# Designing a minibinder for the phage Mu tail tube protein

An exposed β-sheet poses a mixed chemical problem. At this site on the tail tube protein of Escherichia phage Mu, hydrophobic side chains lie among charged and polar ones, on strands bordered by loops. A binder has to cover the nonpolar surface while compensating any polar group that it takes out of water.

Target sequence: AGNQRQGVAFIRVNGMELESMEGASFTPSGITREEVTGSRVYGWKGKPRAAKVECKIPGGGPIGLDEIIDWENITVEFQADTGETWMLANAWQADEPKNDGGEISLVLMAKQSKRIA

Starting minibinder, 93 residues: SLLRRLLRRIYRELYREVKEEIRKKGLRVEDVNMLLRPEGKRIVANFLFDTEDPLKVVRIAKKLSRKNGALSNIFFADDDDEYKDEDEDEDDQ

Predicted structure:
Amino acid sequence: AGNQRQGVAFIRVNGMELESMEGASFTPSGITREEVTGSRVYGWKGKPRAAKVECKIPGGGPIGLDEIIDWENITVEFQADTGETWMLANAWQADEPKNDGGEISLVLMAKQSKRIA
Amino acid sequence: SLLRRLLRRIYRELYREVKEEIRKKGLRVEDVNMLLRPEGKRIVANFLFDTEDPLKVVRIAKKLSRKNGALSNIFFADDDDEYKDEDEDEDDQ
Repeated sequence: AGNQRQGVAFIRVNGMELESMEGASFTPSGITREEVTGSRVYGWKGKPRAAKVECKIPGGGPIGLDEIIDWENITVEFQADTGETWMLANAWQADEPKNDGGEISLVLMAKQSKRIA
Repeated sequence: SLLRRLLRRIYRELYREVKEEIRKKGLRVEDVNMLLRPEGKRIVANFLFDTEDPLKVVRIAKKLSRKNGALSNIFFADDDDEYKDEDEDEDDQ
């Protein structure tokens, strides 16, 4: 399990701050390089990777599952506690958002992320 | 929470104005992504545009951000990636 004592991130959706709990994570968009082994000399191939934000929010907060399932084209801000800030463009909620014991697990994805600070 | 509400109000107003002006200029409005961030006593609007007409959107974003008391940072979607050797427009002429 992750140690999240340093990992309180700020996440905003269309300018509205989520009450993100510990354990938030961010994967920037880009290219994942995979080794290519064979008789050719390619060395690697690129596989596109979407940006992803994973977090948990309290179930009793201002945002419920009924709103989250409608997030199809949103702008997401991820601000790490280390200081960098990322913008996810044209993002959407992914997977099944799930209320488990008063916590809602979110996966937000986008084709494009951009560091803006 | 009052700061959060204020930023949300400015976000909606600035976003609406930018989309309206882009529509008036005949550009696609779905190419607009915008975030507001407070920085000190200033608000900075960060825009990401996916457009073939960057000069027009820069002018719009700067003008309307200033009208709303914000600075602007403007980014463009780049299609460049780690395949730089293969990004020729043509494979030959």

All structures and effects on binding described here come from computation rather than experiment. Each variant is made from, and compared with, the baseline, meaning the best design up to that point. The first baseline is the starting design, which the model cannot place on the target with confidence.

1. With L35W, in the binder's first strand, predicted affinity decreases. Neither the leucine nor the larger tryptophan gives a reliable complex, so there are no contacts to explain the difference. The starting design remains the baseline.

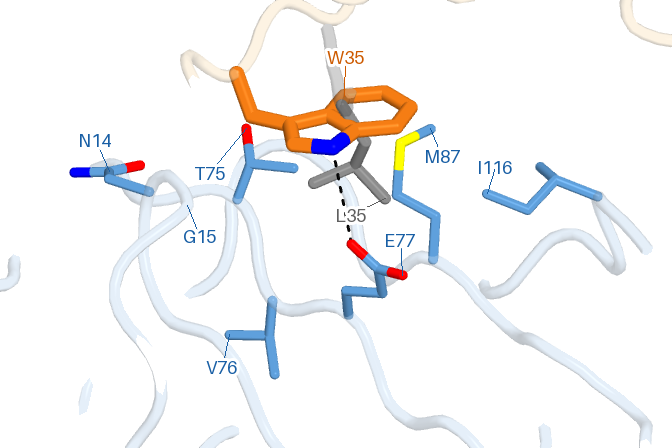
L35W, with the old side chain in gray, the new one in orange, and target residues including Asn14, Thr75 and Glu77 in blue. Dashes in these pictures mark polar contacts in a single prediction; the text goes by what most predictions agree on, which may be fewer bonds.

2. With L35T, at the same position, predicted affinity increases greatly. The binder now takes a well-defined position, in which its Thr35 rests against target Asn14 and Thr75 and hydrogen-bonds to target Glu77. Threonine is small, suits a strand and carries a hydroxyl, so it probably fits these polar neighbors better than leucine or tryptophan. This variant becomes the baseline.

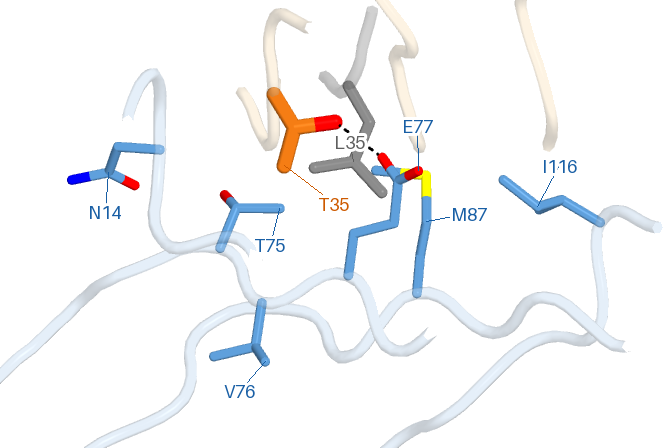
L35T, shown with target residues including Asn14, Thr75 and Glu77.

3. N33W, also in the first strand, comes out far behind in the prediction. Binder Asn33 hydrogen-bonds to target Thr75 and to both the side chain and backbone of target Asn90, and lies against target Ala89. With tryptophan, no dependable arrangement emerges. The bulky indole presumably cannot replace a compact amide that both donates and accepts hydrogen bonds.

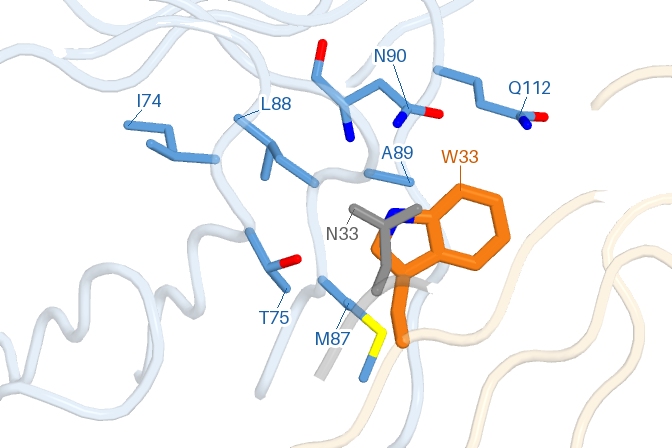
N33W among target residues including Thr75, Ala89 and Asn90.

4. The neighboring mutation M34T sharply decreases predicted affinity. Binder Met34 hydrogen-bonds to target Thr75 through its backbone, which threonine could also do, yet the complex becomes uncertain. That contact does not explain the loss; the methionine side chain may instead support the binder's own fold.

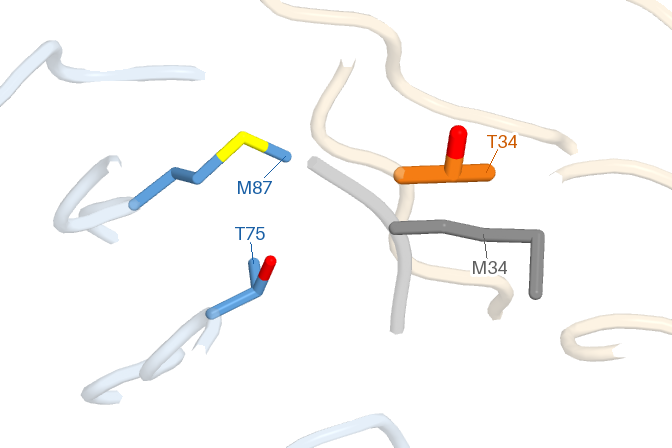
M34T, with target Thr75 and Met87.

5. N46L, in the second strand, falls far behind the baseline in the prediction. Binder Asn46 hydrogen-bonds to target Glu77 and touches target Met87. Leucine touches both but offers the carboxylate no donor, a likely source of the penalty. Binder Arg4 gains contacts, while the hydrogen bonds from binder Thr35 to target Glu77 and from the binder Leu36 backbone to target Asn14 disappear.

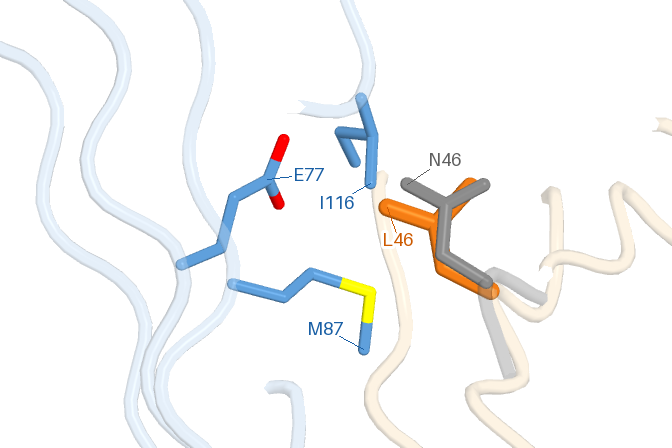
N46L beside target Glu77, Met87 and Ile116.

6. Predicted affinity decreases steeply with D78V, in a binder loop. Binder Asp78 only grazes target Lys114, yet the valine variant cannot be placed reliably. Losing a negative charge near the lysine may matter, but so light a contact hardly accounts for so large an effect.

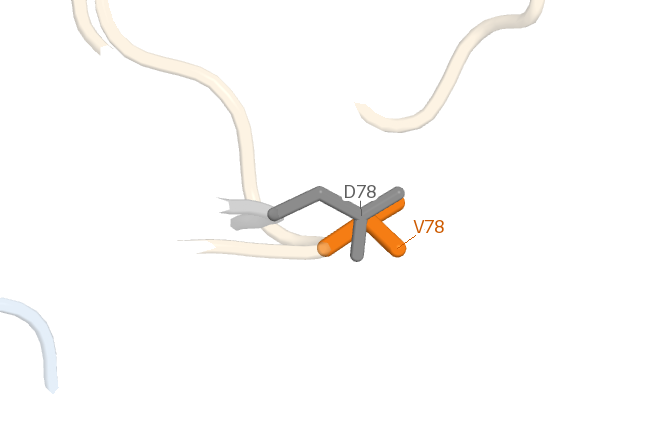
D78V, with no target residue close enough to be drawn.

7. M34K and R37D, made together in the first strand, come out far behind in the prediction. In the baseline, binder Arg37 forms a salt bridge with target Glu77, hydrogen-bonds to target Gln79 and lies against target Arg12. The variant has no trustworthy pose. Aspartate could repel target Glu77, but replacing binder Met34 is already costly in variant 4, so the blame cannot be assigned.

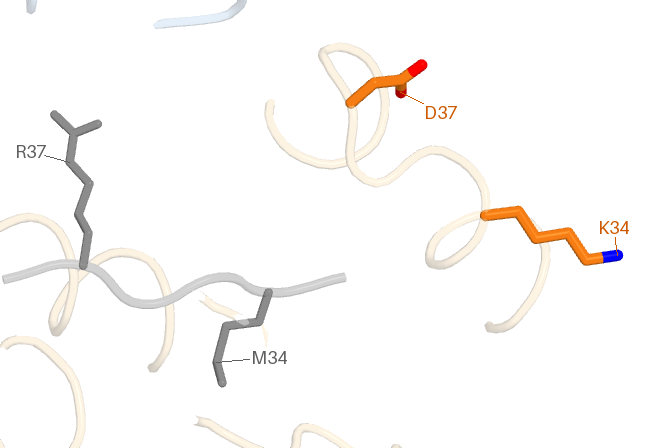
M34K and R37D, with the old binder laid onto the new pose and no target residue near enough to be drawn.

8. D31S and L36V, also paired in the first strand, come out ahead in the prediction. Binder Ser31 brushes target Asn90, where the aspartate has no consistent contact, and binder Val36 keeps leucine's backbone-to-backbone hydrogen bond with target Asn14. Valine's preference for strands or the removal of a charge may help, though neither mutation is tested alone. Both join L35T in the baseline.

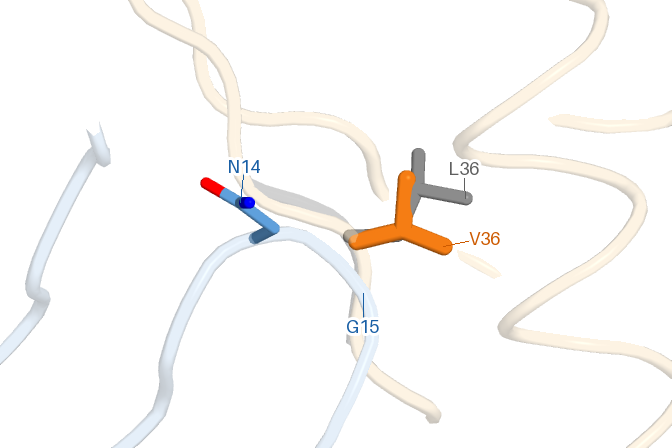
L36V, with target Asn14 and Gly15.

9. F75Y, in the third strand, leaves predicted affinity about the same. Either ring sits against target Ile116, suggesting that the added hydroxyl matters little. Elsewhere, a salt bridge forms between binder Asp78 and target Lys114, while the one between binder Arg37 and target Glu77 is lost. The baseline keeps Phe75.

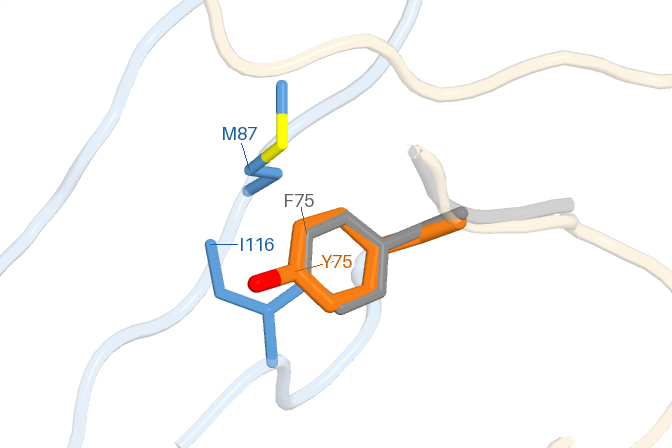
F75Y beside target Met87 and Ile116.

10. L48V, in the second strand, brings a large decrease in predicted affinity. Binder Leu48 nestles against target Met87 and Lys114, whereas with valine the model finds no convincing complex. Valine is hydrophobic too, but shorter, so reach is probably what this position requires.

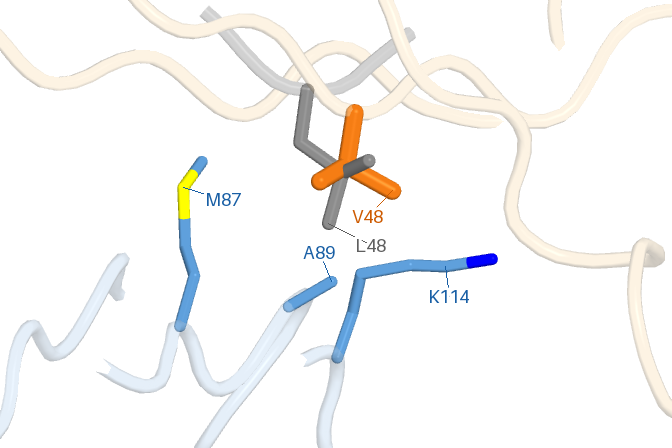
L48V, with target Met87, Ala89 and Lys114.

11. F75Y combined with the loop mutation A77L draws about level with the baseline in the prediction. Binder Tyr75 retains the contact with target Ile116, and binder Leu77 reaches target Ala89 and Gln112, where alanine makes no lasting contact. The added packing brings no net advantage in this pairing, which is not carried forward.

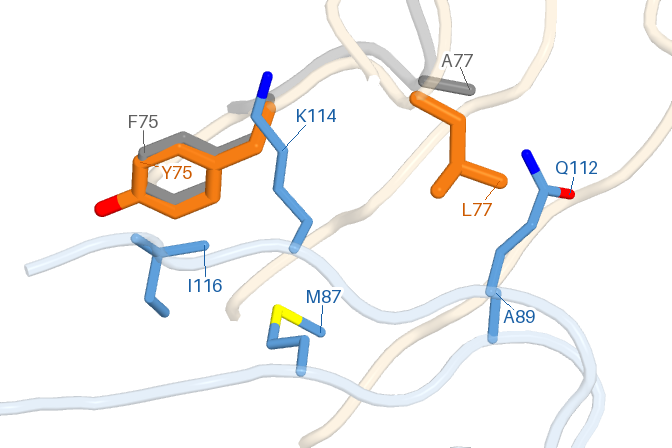
F75Y and A77L, with target residues including Ala89, Gln112 and Ile116.

12. Y11S, in the first helix, puts the design far behind in the prediction. Binder Tyr11 covers target Asn14 and Gly15 and hydrogen-bonds to that asparagine. With serine, the binder's placement becomes unreliable. Serine keeps a hydroxyl, but probably cannot reach this target loop or replace the broad face of the ring.

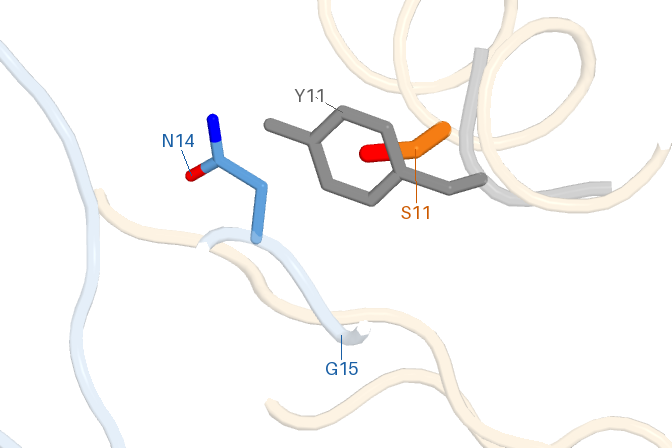
Y11S beside target Asn14 and Gly15.

13. Predicted affinity is essentially unchanged by N46H. Like asparagine, binder His46 hydrogen-bonds to target Glu77 and touches target Met87 and Ile116. Set beside the leucine of variant 5, this suggests that the position needs a hydrogen-bond donor and tolerates some variation in shape. The baseline keeps Asn46.

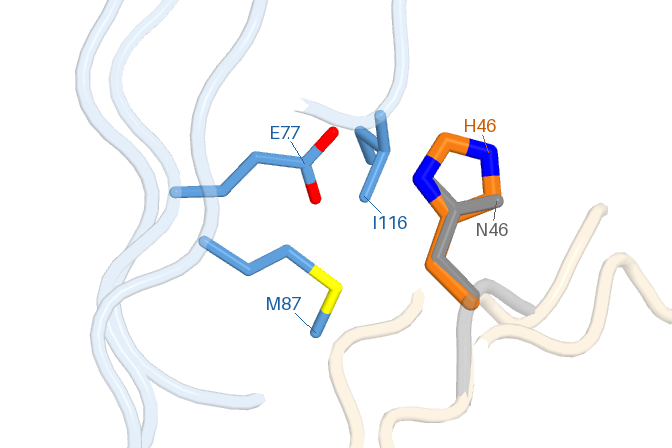
N46H, with target Glu77, Met87 and Ile116.

14. R8F, in the first helix, comes out behind in the prediction. Binder Arg8 lies along target Met16 and forms a salt bridge with target Glu67, while phenylalanine only skims target Gly15 and Met16. The rigid ring seems to give up the charge pairing without supplying close packing in return.

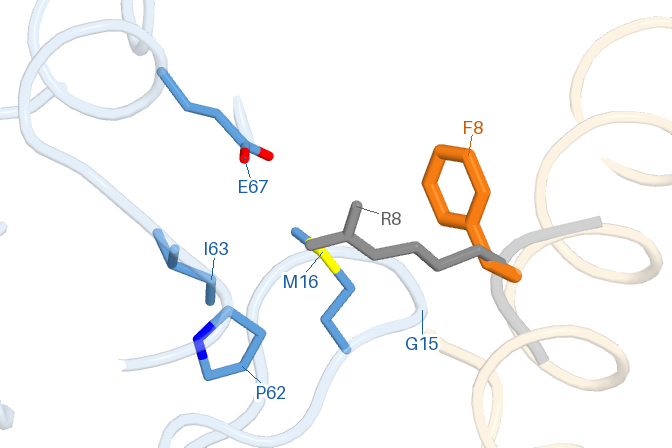
R8F, with target residues including Gly15, Met16 and Glu67.

15. N73R in the third strand and E82K in a loop together make little difference to predicted affinity. Neither binder position holds a persistent target contact before or after, which probably explains why the added positive charge is tolerated. Some contacts shift elsewhere, and neither mutation is kept.

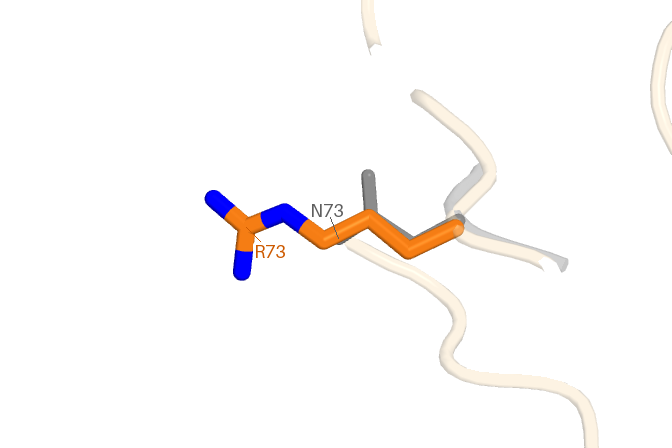
N73R, with no target residue within drawing distance.

16. F75I decreases predicted affinity by a wide margin. Binder Phe75 rests on target Ile116, but isoleucine meets target Lys114 instead. Among other shifts, the backbone hydrogen bond from binder Met34 to target Thr75 is lost. Since tyrosine is tolerated here, a flat aromatic ring appears to matter more than hydrophobicity alone.

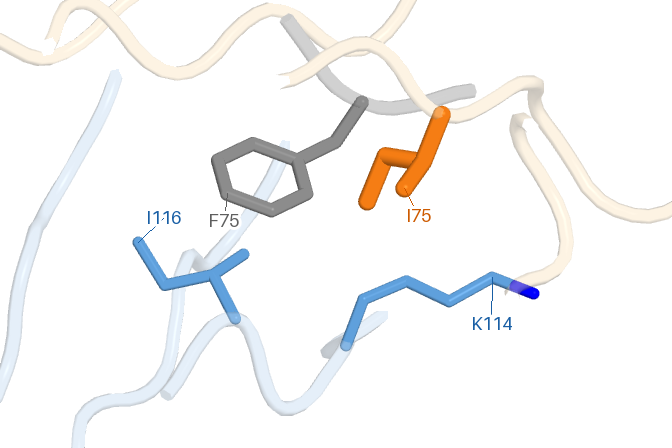
F75I beside target Lys114 and Ile116.

17. A77L on its own increases predicted affinity. Binder Leu77 reaches from its loop to target Gln112, plausibly covering surface that alanine is too short to touch, although binder Arg8 loses contact with target Met16. The contacts do not reveal why the same mutation gives no gain alongside F75Y. A77L enters the baseline.

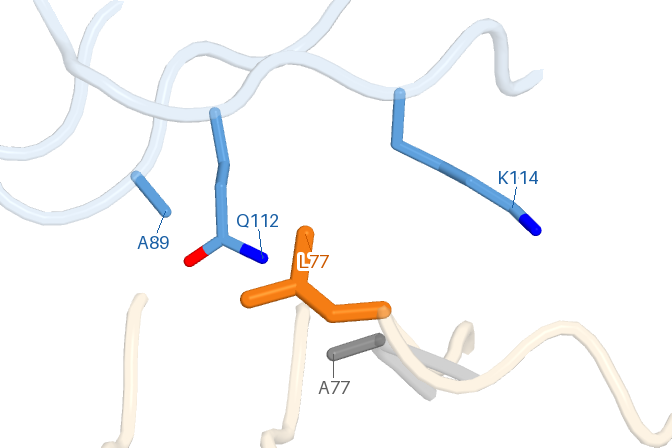
A77L, with target Ala89, Gln112 and Lys114.

18. T35N with L77H lands far behind in the prediction. Binder Asn35 trades threonine's hydrogen bond to target Glu77 for bonds to the backbone of target Asn14, Gly15 and Thr75. Binder His77 stays against target Gln112 and adds a hydrogen bond to it. Meanwhile, the backbone pairing of binder Val36 with target Asn14 is lost. The new bonds may come at the expense of the first strand's alignment, but the effects of the two mutations cannot be separated, and neither is kept.

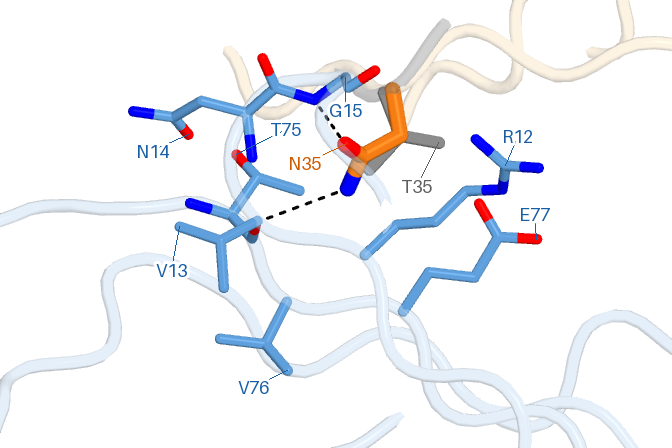
T35N among target residues including Asn14, Gly15, Thr75 and Glu77.

The best design overall is variant 17, which carries D31S, L35T, L36V and A77L. It comes out far ahead of the starting design in the prediction, and its interface is modelled with confidence.

Final sequence: SLLRRLLRRIYRELYREVKEEIRKKGLRVESVNMTVRPEGKRIVANFLFDTEDPLKVVRIAKKLSRKNGALSNIFFLDDDDEYKDEDEDEDDQ

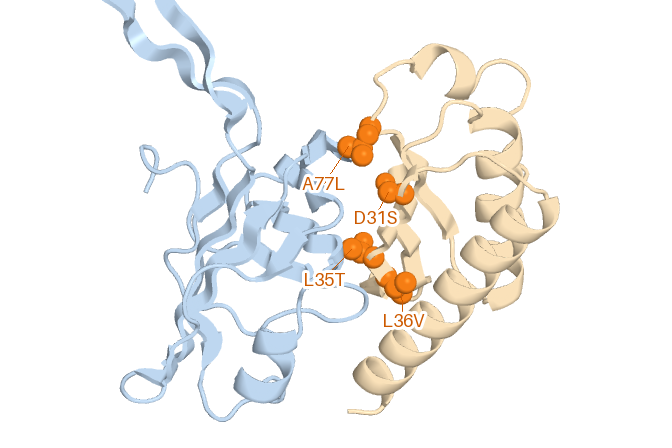
The whole final complex, with the target in pale blue, the binder in pale orange, and the side chains that differ from the start as orange spheres.

The predictions favor a binder that meets the polar part of this site with compact hydrogen-bonding side chains: Thr35 facing target Asn14, Thr75 and Glu77, Asn33 facing target Thr75 and Asn90, and asparagine or histidine at position 46 facing target Glu77. Binder Arg37 adds a salt bridge to that same glutamate, while the backbones of binder Met34 and Val36 tie the first strand to target Thr75 and Asn14.

Around this center, the predictions favor side chains with enough reach and a suitable shape. On the binder, these are leucine at 48 against target Met87 and Lys114, an aromatic ring at 75 against target Ile116, and leucine at 77 against target Gln112, the last paired with Phe75. From the helix, binder Tyr11 covers target Asn14 and Gly15, and arginine is preferred to phenylalanine at position 8.

The changes to avoid in the binder, by the same predictions, are large hydrophobic residues at 33 or 35, loss of the donor at 46, shorter side chains at 11 or 48, and loss of the ring at 75. Binder Met34 and Asp78 are also best retained, since replacing them costs much predicted affinity even though their side chains make little contact with the target.